The target is a response regulatory domain-containing protein from Ascidiaceihabitans, shown here as what may be one domain of the full protein. Domains of this family typically receive a phosphoryl group from a partner histidine kinase. The binder is an 84-residue helical minibinder.

Target sequence: MKCLIVEDDPQLCDILRALMEEMGHDAVCVHSIAAAMRKLACAKYELVVMEYQMPDGTTERLSDHVSMFCPNSRVIMITGNPVFIHGEHSVFTPGVDWLLRKPLPTRDLEALVSYAAKDVDHCPTAMMALP

Starting binder sequence: DEELKQLKRMAEYVIEFAKEMGDDIEDLKNLLKLFAERVKESGDEEHKKEVFSILKDEFKDNPEYYDILMEVLKDEGFEKILNN

In silico complex, binder last:
Amino acid sequence: MKCLIVEDDPQLCDILRALMEEMGHDAVCVHSIAAAMRKLACAKYELVVMEYQMPDGTTERLSDHVSMFCPNSRVIMITGNPVFIHGEHSVFTPGVDWLLRKPLPTRDLEALVSYAAKDVDHCPTAMMALP
Amino acid sequence: DEELKQLKRMAEYVIEFAKEMGDDIEDLKNLLKLFAERVKESGDEEHKKEVFSILKDEFKDNPEYYDILMEVLKDEGFEKILNN
């Protein structure tokens, strides 16, 4: 699975990338919303992991972009602030499939990435590979 | 007419992007390429004409953005829309 990681902290981005690579996925790190937009315009990503607050704004617009222009992509949003959705932190936020709060629970992240990878593998082209 | 409504919302997103992010013309060009790819998936030529006309009307007073739109339309194979 090809993953885009949108996180401004280079050390956290390296940790996230290492987790994705350990799970057998290719991961690309970007440190701004503008850089993420450029990557999404140039390549397809099955998973986007994004921080809510970035130096150049909040990623609400990026999640809207993915929802509108990348319908086959899945989005995990990571936030240090629960303000994003009161009482609801999941599927009805445009472009966000899953929400995780900081401090990052790596087991929960790994479980979501594994789940997202199975969802991608069950697309029409991968259906014949079912166990 | 749900397809046309969705294409119009995507066109509106492009317009808002151009107004708010306008710090790099290359970013607008890349977004227009993505929009064109989504429009290609439509089988309805009138929907394609209508949504690109929305962008043409919005960008007509900004020669830089208009030129980029025309370049993308040409590169993505929408020459018929350019001629009309």

The site on the target combines a helix from Ala34 to Cys42, a second helical stretch containing Arg61, His65, Ser67, Met68 and Phe69, and loop residues including Lys44, Cys70, Pro71 and the tail from Met128 to Pro131. It is largely greasy, with Phe69 and Met68 prominent, but Arg38, Lys44 and Arg61 add positive charge. The binder meets it with its first two helices.

Structures and outcomes here all come from computer prediction; nobody has measured this binding. Each trial is compared with the working design, meaning the best one so far.

## Trial 1: tyrosine 13 to tryptophan

Tyr13 sits on the binder's first helix. Its side chain hydrogen-bonds to the backbone of the target's Arg61 and packs against His65, Met68 and Phe69.

With tryptophan, the design is predicted to bind worse, so Tyr13 stays. The model gives no reliable placement for the new side chain. Tryptophan is larger and lacks tyrosine's hydroxyl, which may be why it suits this mixed greasy and polar spot less well.

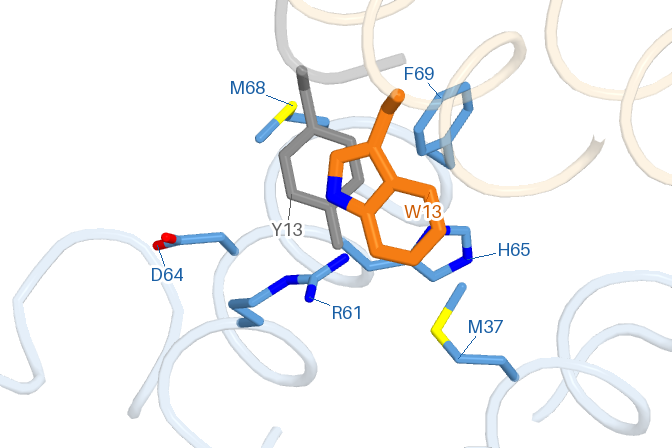
Tyrosine 13 to tryptophan, with the old side chain in gray, the new one in orange and the target's Met37, Arg61, Asp64, His65, Met68 and Phe69 in blue. The close-ups each come from a single predicted structure, whose polar contacts are dashed; the text counts only contacts that most of the models share.

## Trial 2: phenylalanine 35 to valine

Phe35, on the second helix, lays its ring against the target's Phe69.

The valine version is predicted to bind worse and is dropped. Val35 has no dependable modelled position. A likely reason is size: valine is smaller and has no aromatic ring to offer Phe69.

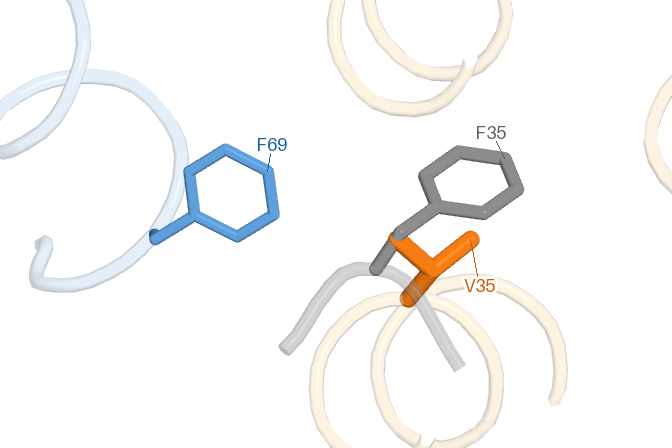
Phenylalanine 35 to valine, beside the target's Phe69.

## Trial 3: replacements at 6, 10, 34 and 35

Four replacements arrive together: glutamine 6 to alanine, methionine 10 to tryptophan, leucine 34 to tyrosine and phenylalanine 35 to alanine. Gln6 only grazes the target's Met68. Met10 packs on Met68 and Phe69, Leu34 on Ala41 and Phe69, and Phe35 on Phe69.

Predicted binding gets worse, and none of the four is kept. No trustworthy contacts are modelled for the new residues. Alanine 35 probably leaves Phe69 less covered, but the trial cannot say how much each replacement contributes.

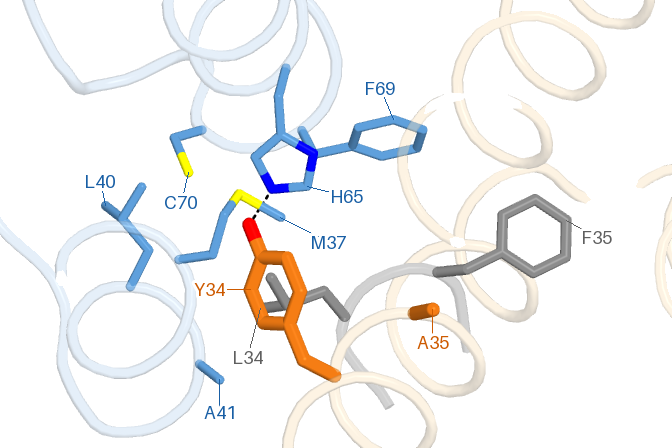
Leucine 34 to tyrosine and phenylalanine 35 to alanine, near the target's Met37, Leu40, Ala41, His65, Phe69 and Cys70.

## Trial 4: replacements at 7, 10, 25 and 34

Here leucine 7 becomes methionine, methionine 10 becomes glycine, isoleucine 25 becomes leucine and leucine 34 becomes serine. Leu7 and Ile25 have no steady contact with the target, whereas Met10 covers Met68 and Phe69, and Leu34 covers Ala41 and Phe69.

This set, too, is predicted to bind worse than the working design, which remains unchanged. The new side chains cannot be placed with confidence. Glycine 10 and serine 34 both remove greasy surface, a plausible shared cause that the trial cannot divide between them.

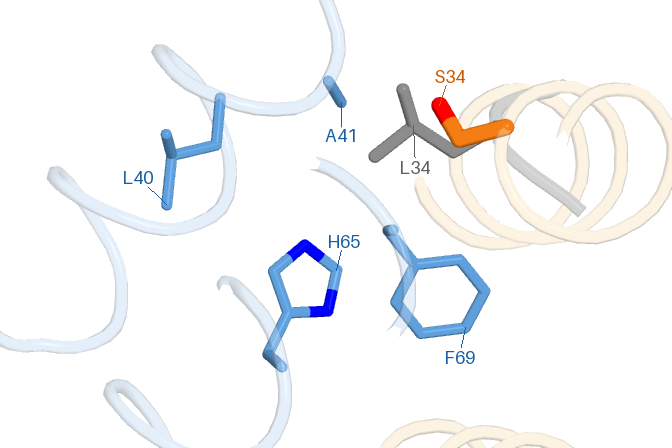
Leucine 34 to serine, near the target's Leu40, Ala41, His65 and Phe69.

## Trial 5: methionine 10 to phenylalanine

Met10 lies on the first helix, over the target's Met68 and Phe69. This replacement swaps one greasy side chain for another.

The result is predicted to bind worse, and Met10 is retained. Where Phe10 would sit is unclear. Since both residues are hydrophobic, shape may matter: methionine is flexible, while phenylalanine carries a rigid ring.

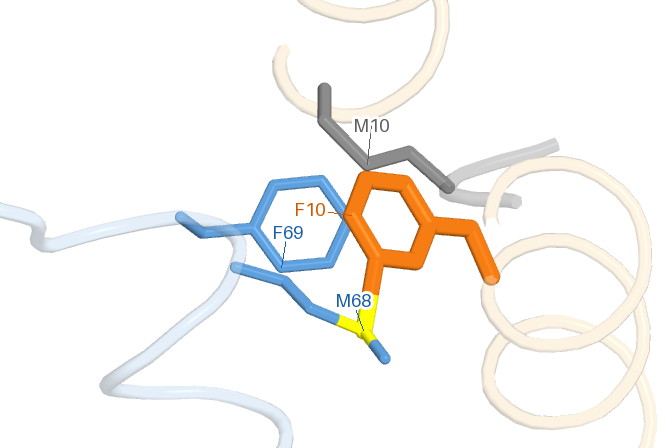
Methionine 10 to phenylalanine, by the target's Met68 and Phe69.

## Trial 6: valine 14 to arginine

Val14 is a small greasy residue on the first helix, making slight contact with the target's Phe69.

Arginine here is predicted to bind worse, and valine stays. The model cannot settle the longer side chain. Placing a positive charge beside a greasy residue, on a site that already has several basic groups, is a probable cost.

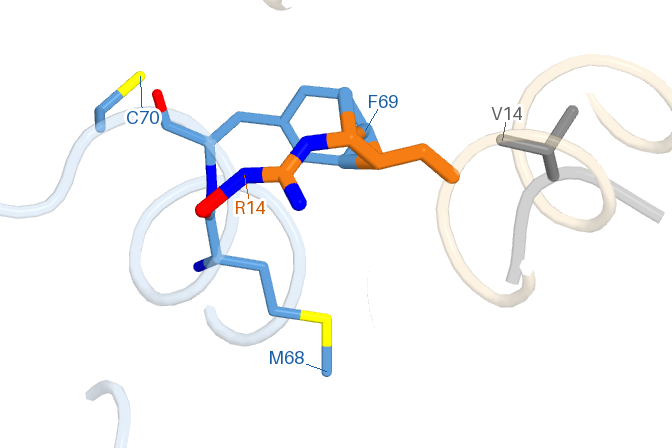
Valine 14 to arginine, near the target's Met68, Phe69 and Cys70.

## Trial 7: glutamine 6 to tyrosine

Gln6, near the start of the first helix, has only a marginal contact with the target's Met68.

Tyrosine is predicted to bind better, so Tyr6 joins the working design. It packs on Met68, and its side chain hydrogen-bonds to the backbone of Ser67. Elsewhere, Tyr13 now hydrogen-bonds to His65, Val14 packs on Phe69 and Phe17 reaches Met37. Tyrosine's mix of ring and hydroxyl probably suits a spot with both a greasy neighbor and exposed backbone.

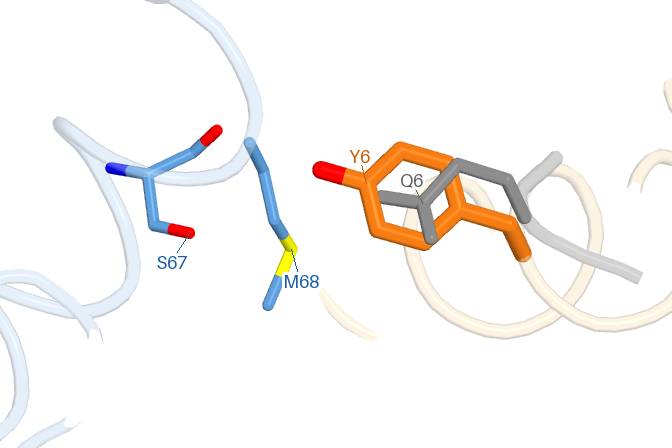
Glutamine 6 to tyrosine, beside the target's Ser67 and Met68.

## Trial 8: leucine 31 to histidine, leucine 34 to glutamate

Both leucines are on the second helix. Leu31 packs on the target's Phe69, and Leu34 on Ala41 and Phe69.

The pair is predicted to bind much worse, and both leucines remain. Neither new side chain has a believable pose. Each replacement puts a more polar group next to Phe69, and glutamate adds a charge; that likely hurts, though the two effects cannot be separated.

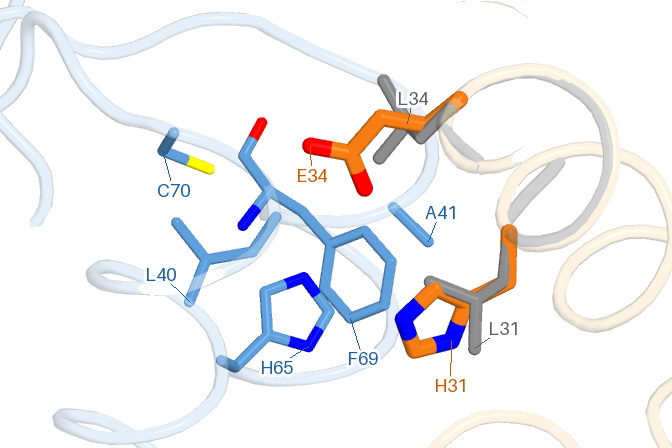
Leucine 34 to glutamate and leucine 31 to histidine, laid onto the earlier design's pose near the target's Leu40, Ala41, His65, Phe69 and Cys70.

## Trial 9: methionine 10 to tyrosine

Position 10 changes again, with Met10 still resting on the target's Met68 and Phe69.

Much worse binding is predicted, and methionine is kept. Tyr10 has no firm modelled contacts. Like phenylalanine, tyrosine brings a rigid ring, and it adds a polar hydroxyl that this greasy contact may not accommodate.

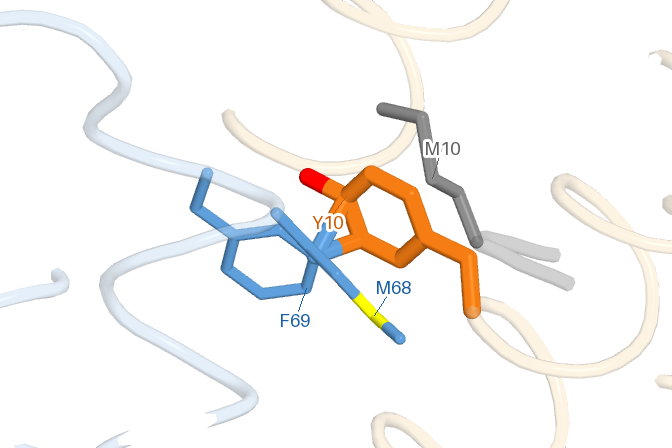
Methionine 10 to tyrosine, by the target's Met68 and Phe69.

## Trial 10: glutamate 2 to proline, leucine 34 to glutamine

Glu2, at the start of the first helix, has no steady contact with the target. Leu34 packs on Ala41 and Phe69.

Together these are predicted to bind better, and both are carried forward. Pro2 still has no steady contact. Gln34 keeps the packing on Ala41 and Phe69 while its side chain hydrogen-bonds to His65 and to the backbone of Leu40 and Ala41. An uncharged polar group that still packs is a likely benefit, though proline's share is unknown.

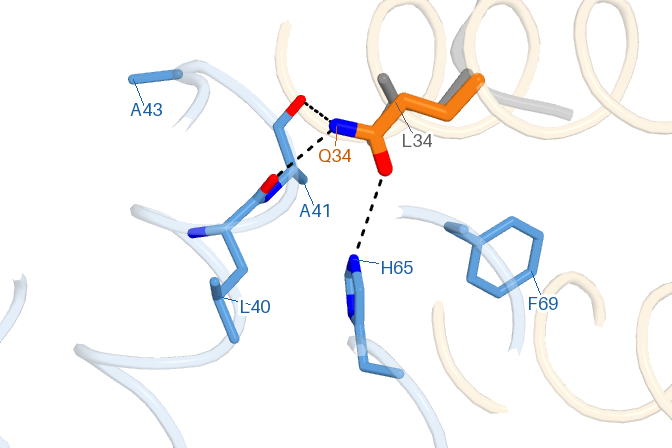
Leucine 34 to glutamine, near the target's Leu40, Ala41, Ala43, His65 and Phe69.

## Trial 11: aspartate 24 to glutamine

Asp24 lies in the loop between the first two helices and just brushes the target's Arg38.

Predicted binding is about the same, so the working design keeps Asp24. Gln24 packs on Arg38 more fully but gives up a negative charge near a positive one, and these effects may roughly cancel.

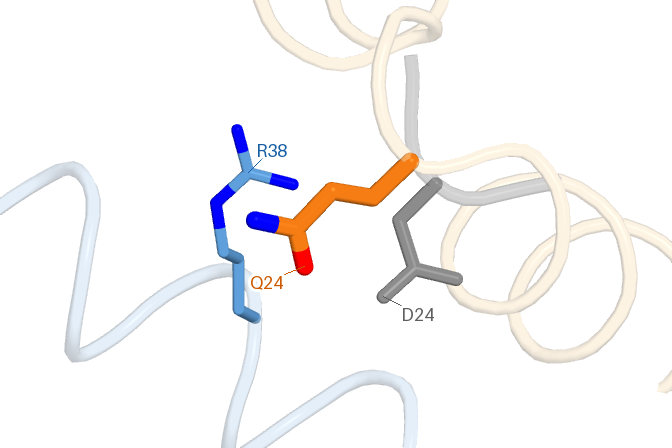
Aspartate 24 to glutamine, beside the target's Arg38.

## Trial 12: methionine 21 to glutamate

Met21, near the end of the first helix, packs on the target's Ala34, Met37 and Arg38. Its backbone also hydrogen-bonds to Arg38.

Glutamate is predicted to bind much worse, and Met21 stays. The model offers no secure position for it. Although Arg38 is nearby and oppositely charged, that seems not to repay the loss of a greasy side chain against Ala34 and Met37.

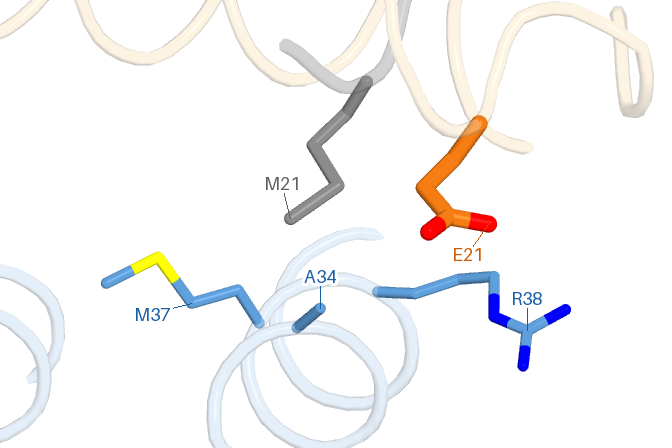
Methionine 21 to glutamate, near the target's Ala34, Met37 and Arg38.

## Trial 13: asparagine 30 to phenylalanine

Asn30, on the second helix, packs on the target's Cys42.

With phenylalanine the design is predicted to bind worse, and asparagine is kept. Phe30 packs on Ala41 instead. Meanwhile, Tyr6 loses its hydrogen bond to Ser67, Gln34 loses the one to Leu40, and Asp27 no longer packs on Arg38. The large ring may be too bulky for this part of the interface.

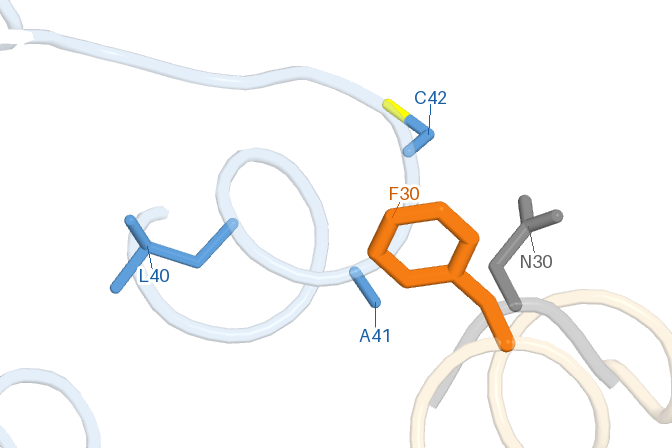
Asparagine 30 to phenylalanine, near the target's Leu40, Ala41 and Cys42.

## Trial 14: asparagine 30 to glycine

The same Asn30, still packed on Cys42, is now replaced by the smallest residue.

Glycine is predicted to bind better and enters the working design. Gly30 makes only a faint contact with Ala41, while the binder's Asp27 now packs on Cys42. Less bulk may allow a closer fit here, even though glycine generally makes helices less stable.

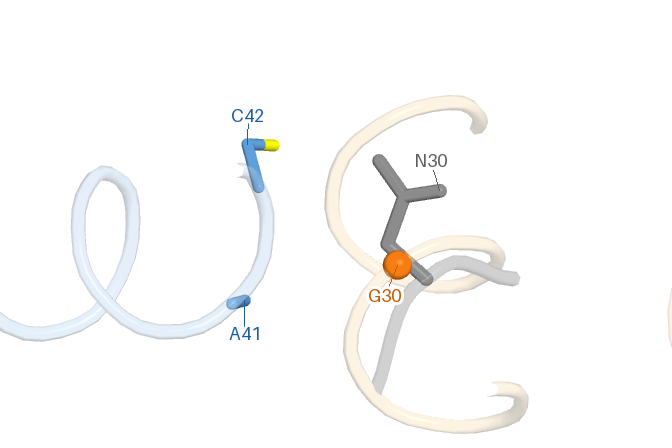
Asparagine 30 to glycine, by the target's Ala41 and Cys42.

## Trial 15: replacements at 21, 27, 75 and 81

Methionine 21 becomes phenylalanine, aspartate 27 alanine, aspartate 75 glutamate and isoleucine 81 histidine. Met21 packs on the target's Ala34, Met37 and Arg38, with a backbone hydrogen bond to Arg38. Asp27 packs on Arg38 and Cys42 and forms a salt bridge with Arg38. Asp75 and Ile81 have no steady contact.

The combination is predicted to bind better, and all four are carried forward. Phe21 keeps the packing but not the backbone hydrogen bond, and Ala27 touches the target only lightly. The salt bridge to Arg38 now comes from Asp24, not Asp23 or Asp27, and Tyr6 newly packs on Leu130 and Pro131. Preserved greasy contact at 21 may help, but no single replacement can be credited.

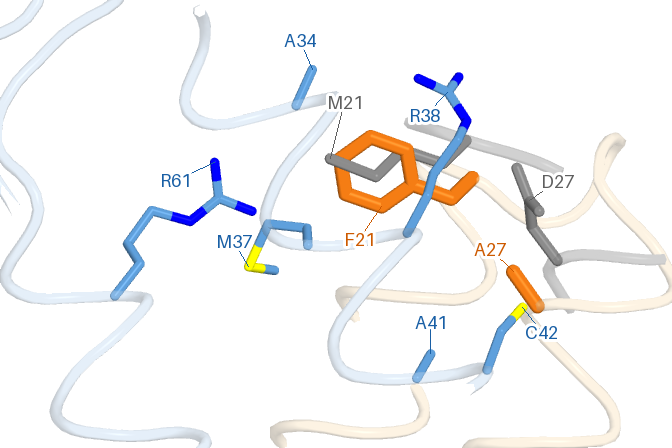
Methionine 21 to phenylalanine and aspartate 27 to alanine, near the target's Ala34, Met37, Arg38, Ala41, Cys42 and Arg61.

## Trial 16: replacements at 3, 10, 31 and 38

Glutamate 3 becomes arginine, methionine 10 tryptophan, leucine 31 methionine and arginine 38 valine. Glu3 skims the target's Leu130 and Pro131, Met10 packs on Met68 and Phe69, and Leu31 on Phe69. The binder's Arg38 packs on Phe69 and Pro71, and its side chain hydrogen-bonds to the backbone of Met68.

This group is predicted to bind worse, and none of it is adopted. Trp10 keeps its predecessor's contacts and Met31 adds His65, but Val38 retains only Phe69. Tyr6 also loses Leu130 and Pro131, and Val14 loses Phe69. Valine cannot replace arginine's side-chain hydrogen bond, a possible part of the cost.

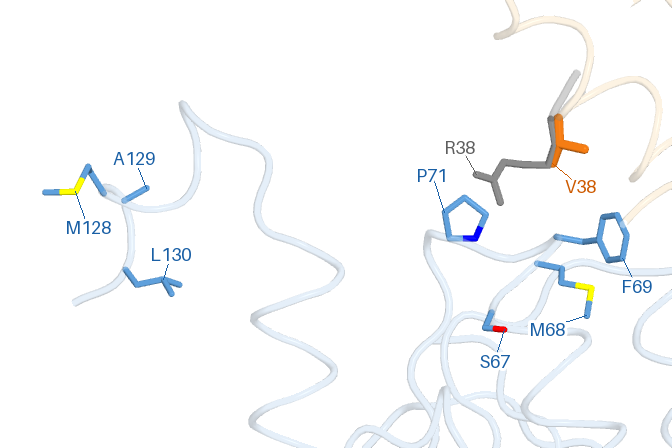
Arginine 38 to valine, near the target's Ser67, Met68, Phe69, Pro71, Met128, Ala129 and Leu130.

## Trial 17: tyrosine 13 to aspartate

Tyr13 now hydrogen-bonds to the target's His65 and packs on His65, Met68 and Phe69.

Predicted binding barely moves, and the working design keeps tyrosine. Asp13 forms a salt bridge with Arg61, hydrogen-bonds to His65 and still packs on Met68 and Phe69. However, Gln34 loses its contacts with His65 and Phe69 and its hydrogen bond to Ala41. The new charge pairing may be offset by those losses.

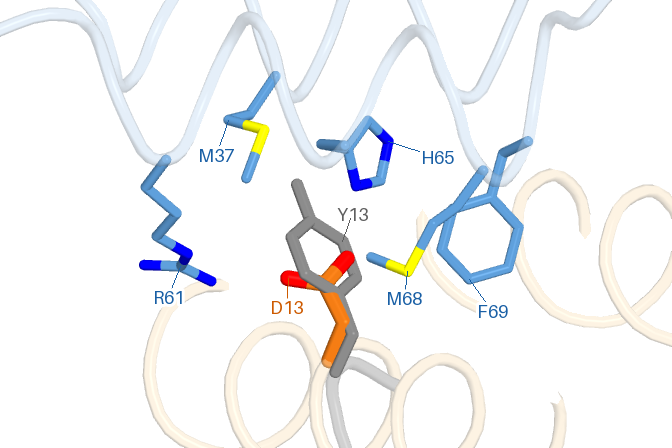
Tyrosine 13 to aspartate, near the target's Met37, Arg61, His65, Met68 and Phe69.

## Trial 18: leucine 31 to tyrosine

Leu31 packs on the target's Phe69 from the second helix.

Tyrosine is predicted to bind much worse, so Leu31 remains. Yet Tyr31 packs on Ala41, His65 and Phe69 and hydrogen-bonds to His65. Tyr6 does lose Leu130 and Pro131, and Tyr13 trades His65 for Asp64 as its hydrogen-bond partner, but the contacts alone do not explain so large a drop.

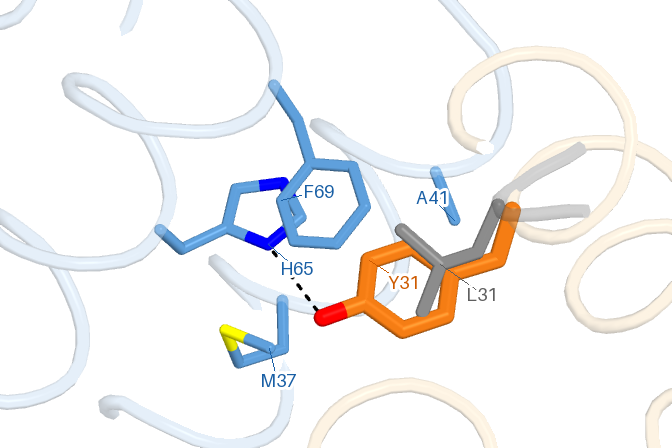
Leucine 31 to tyrosine, near the target's Met37, Ala41, His65 and Phe69.

## What this target wants from a binder

The best design overall is the one reached in trial 15, predicted to bind far better than the start. It carries Pro2, Tyr6, Phe21, Ala27, Gly30, Gln34, Glu75 and His81.

Final binder sequence: DPELKYLKRMAEYVIEFAKEFGDDIEALKGLLKQFAERVKESGDEEHKKEVFSILKDEFKDNPEYYDILMEVLKEEGFEKHLNN

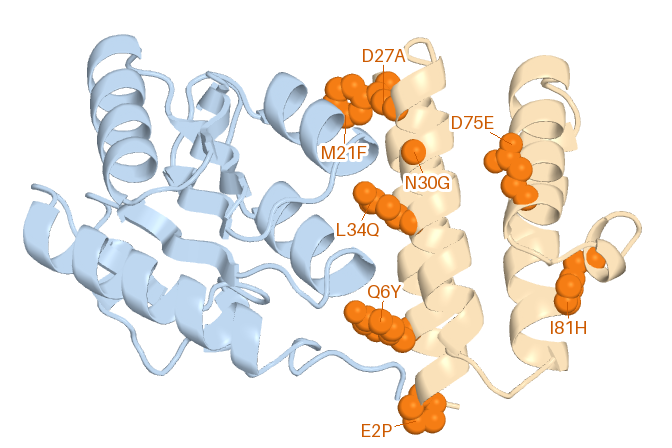
The whole final complex, with the target in pale blue, the binder in pale orange and the side chains that differ from the start as orange spheres.

The predictions favor a greasy core around the target's Phe69 and Met68. Methionine suits position 10, where phenylalanine and tyrosine each fare worse alone. Position 35 favors phenylalanine over valine, position 31 leucine over tyrosine, and position 14 valine over arginine. Position 21 needs a greasy side chain facing Ala34 and Met37; glutamate is strongly disfavored, while phenylalanine appears only in a successful group.

Around that core, polar groups help when they find partners. Tyrosine at 6 is the clearest case, gaining both packing and a hydrogen bond. At 13, tyrosine and aspartate are predicted to be about equal, while tryptophan is worse. Glutamine at 34 looks promising, though it arrived with proline 2. Arginine at 38 hydrogen-bonds to the target's backbone, but its loss was tested only within a group.

Position 30 favors small over bulky. Acidic residues suit the basic rim: in the final model, Glu20 pairs with Arg61, Asp24 with Arg38 and Glu37 with Lys44. Charge at 24 is not clearly essential, since glutamine did about as well in an earlier background.

What to avoid is charge pushed into the greasy core, bulk at position 30, and the assumption that more contacts mean better predicted binding, which tyrosine 31 contradicts.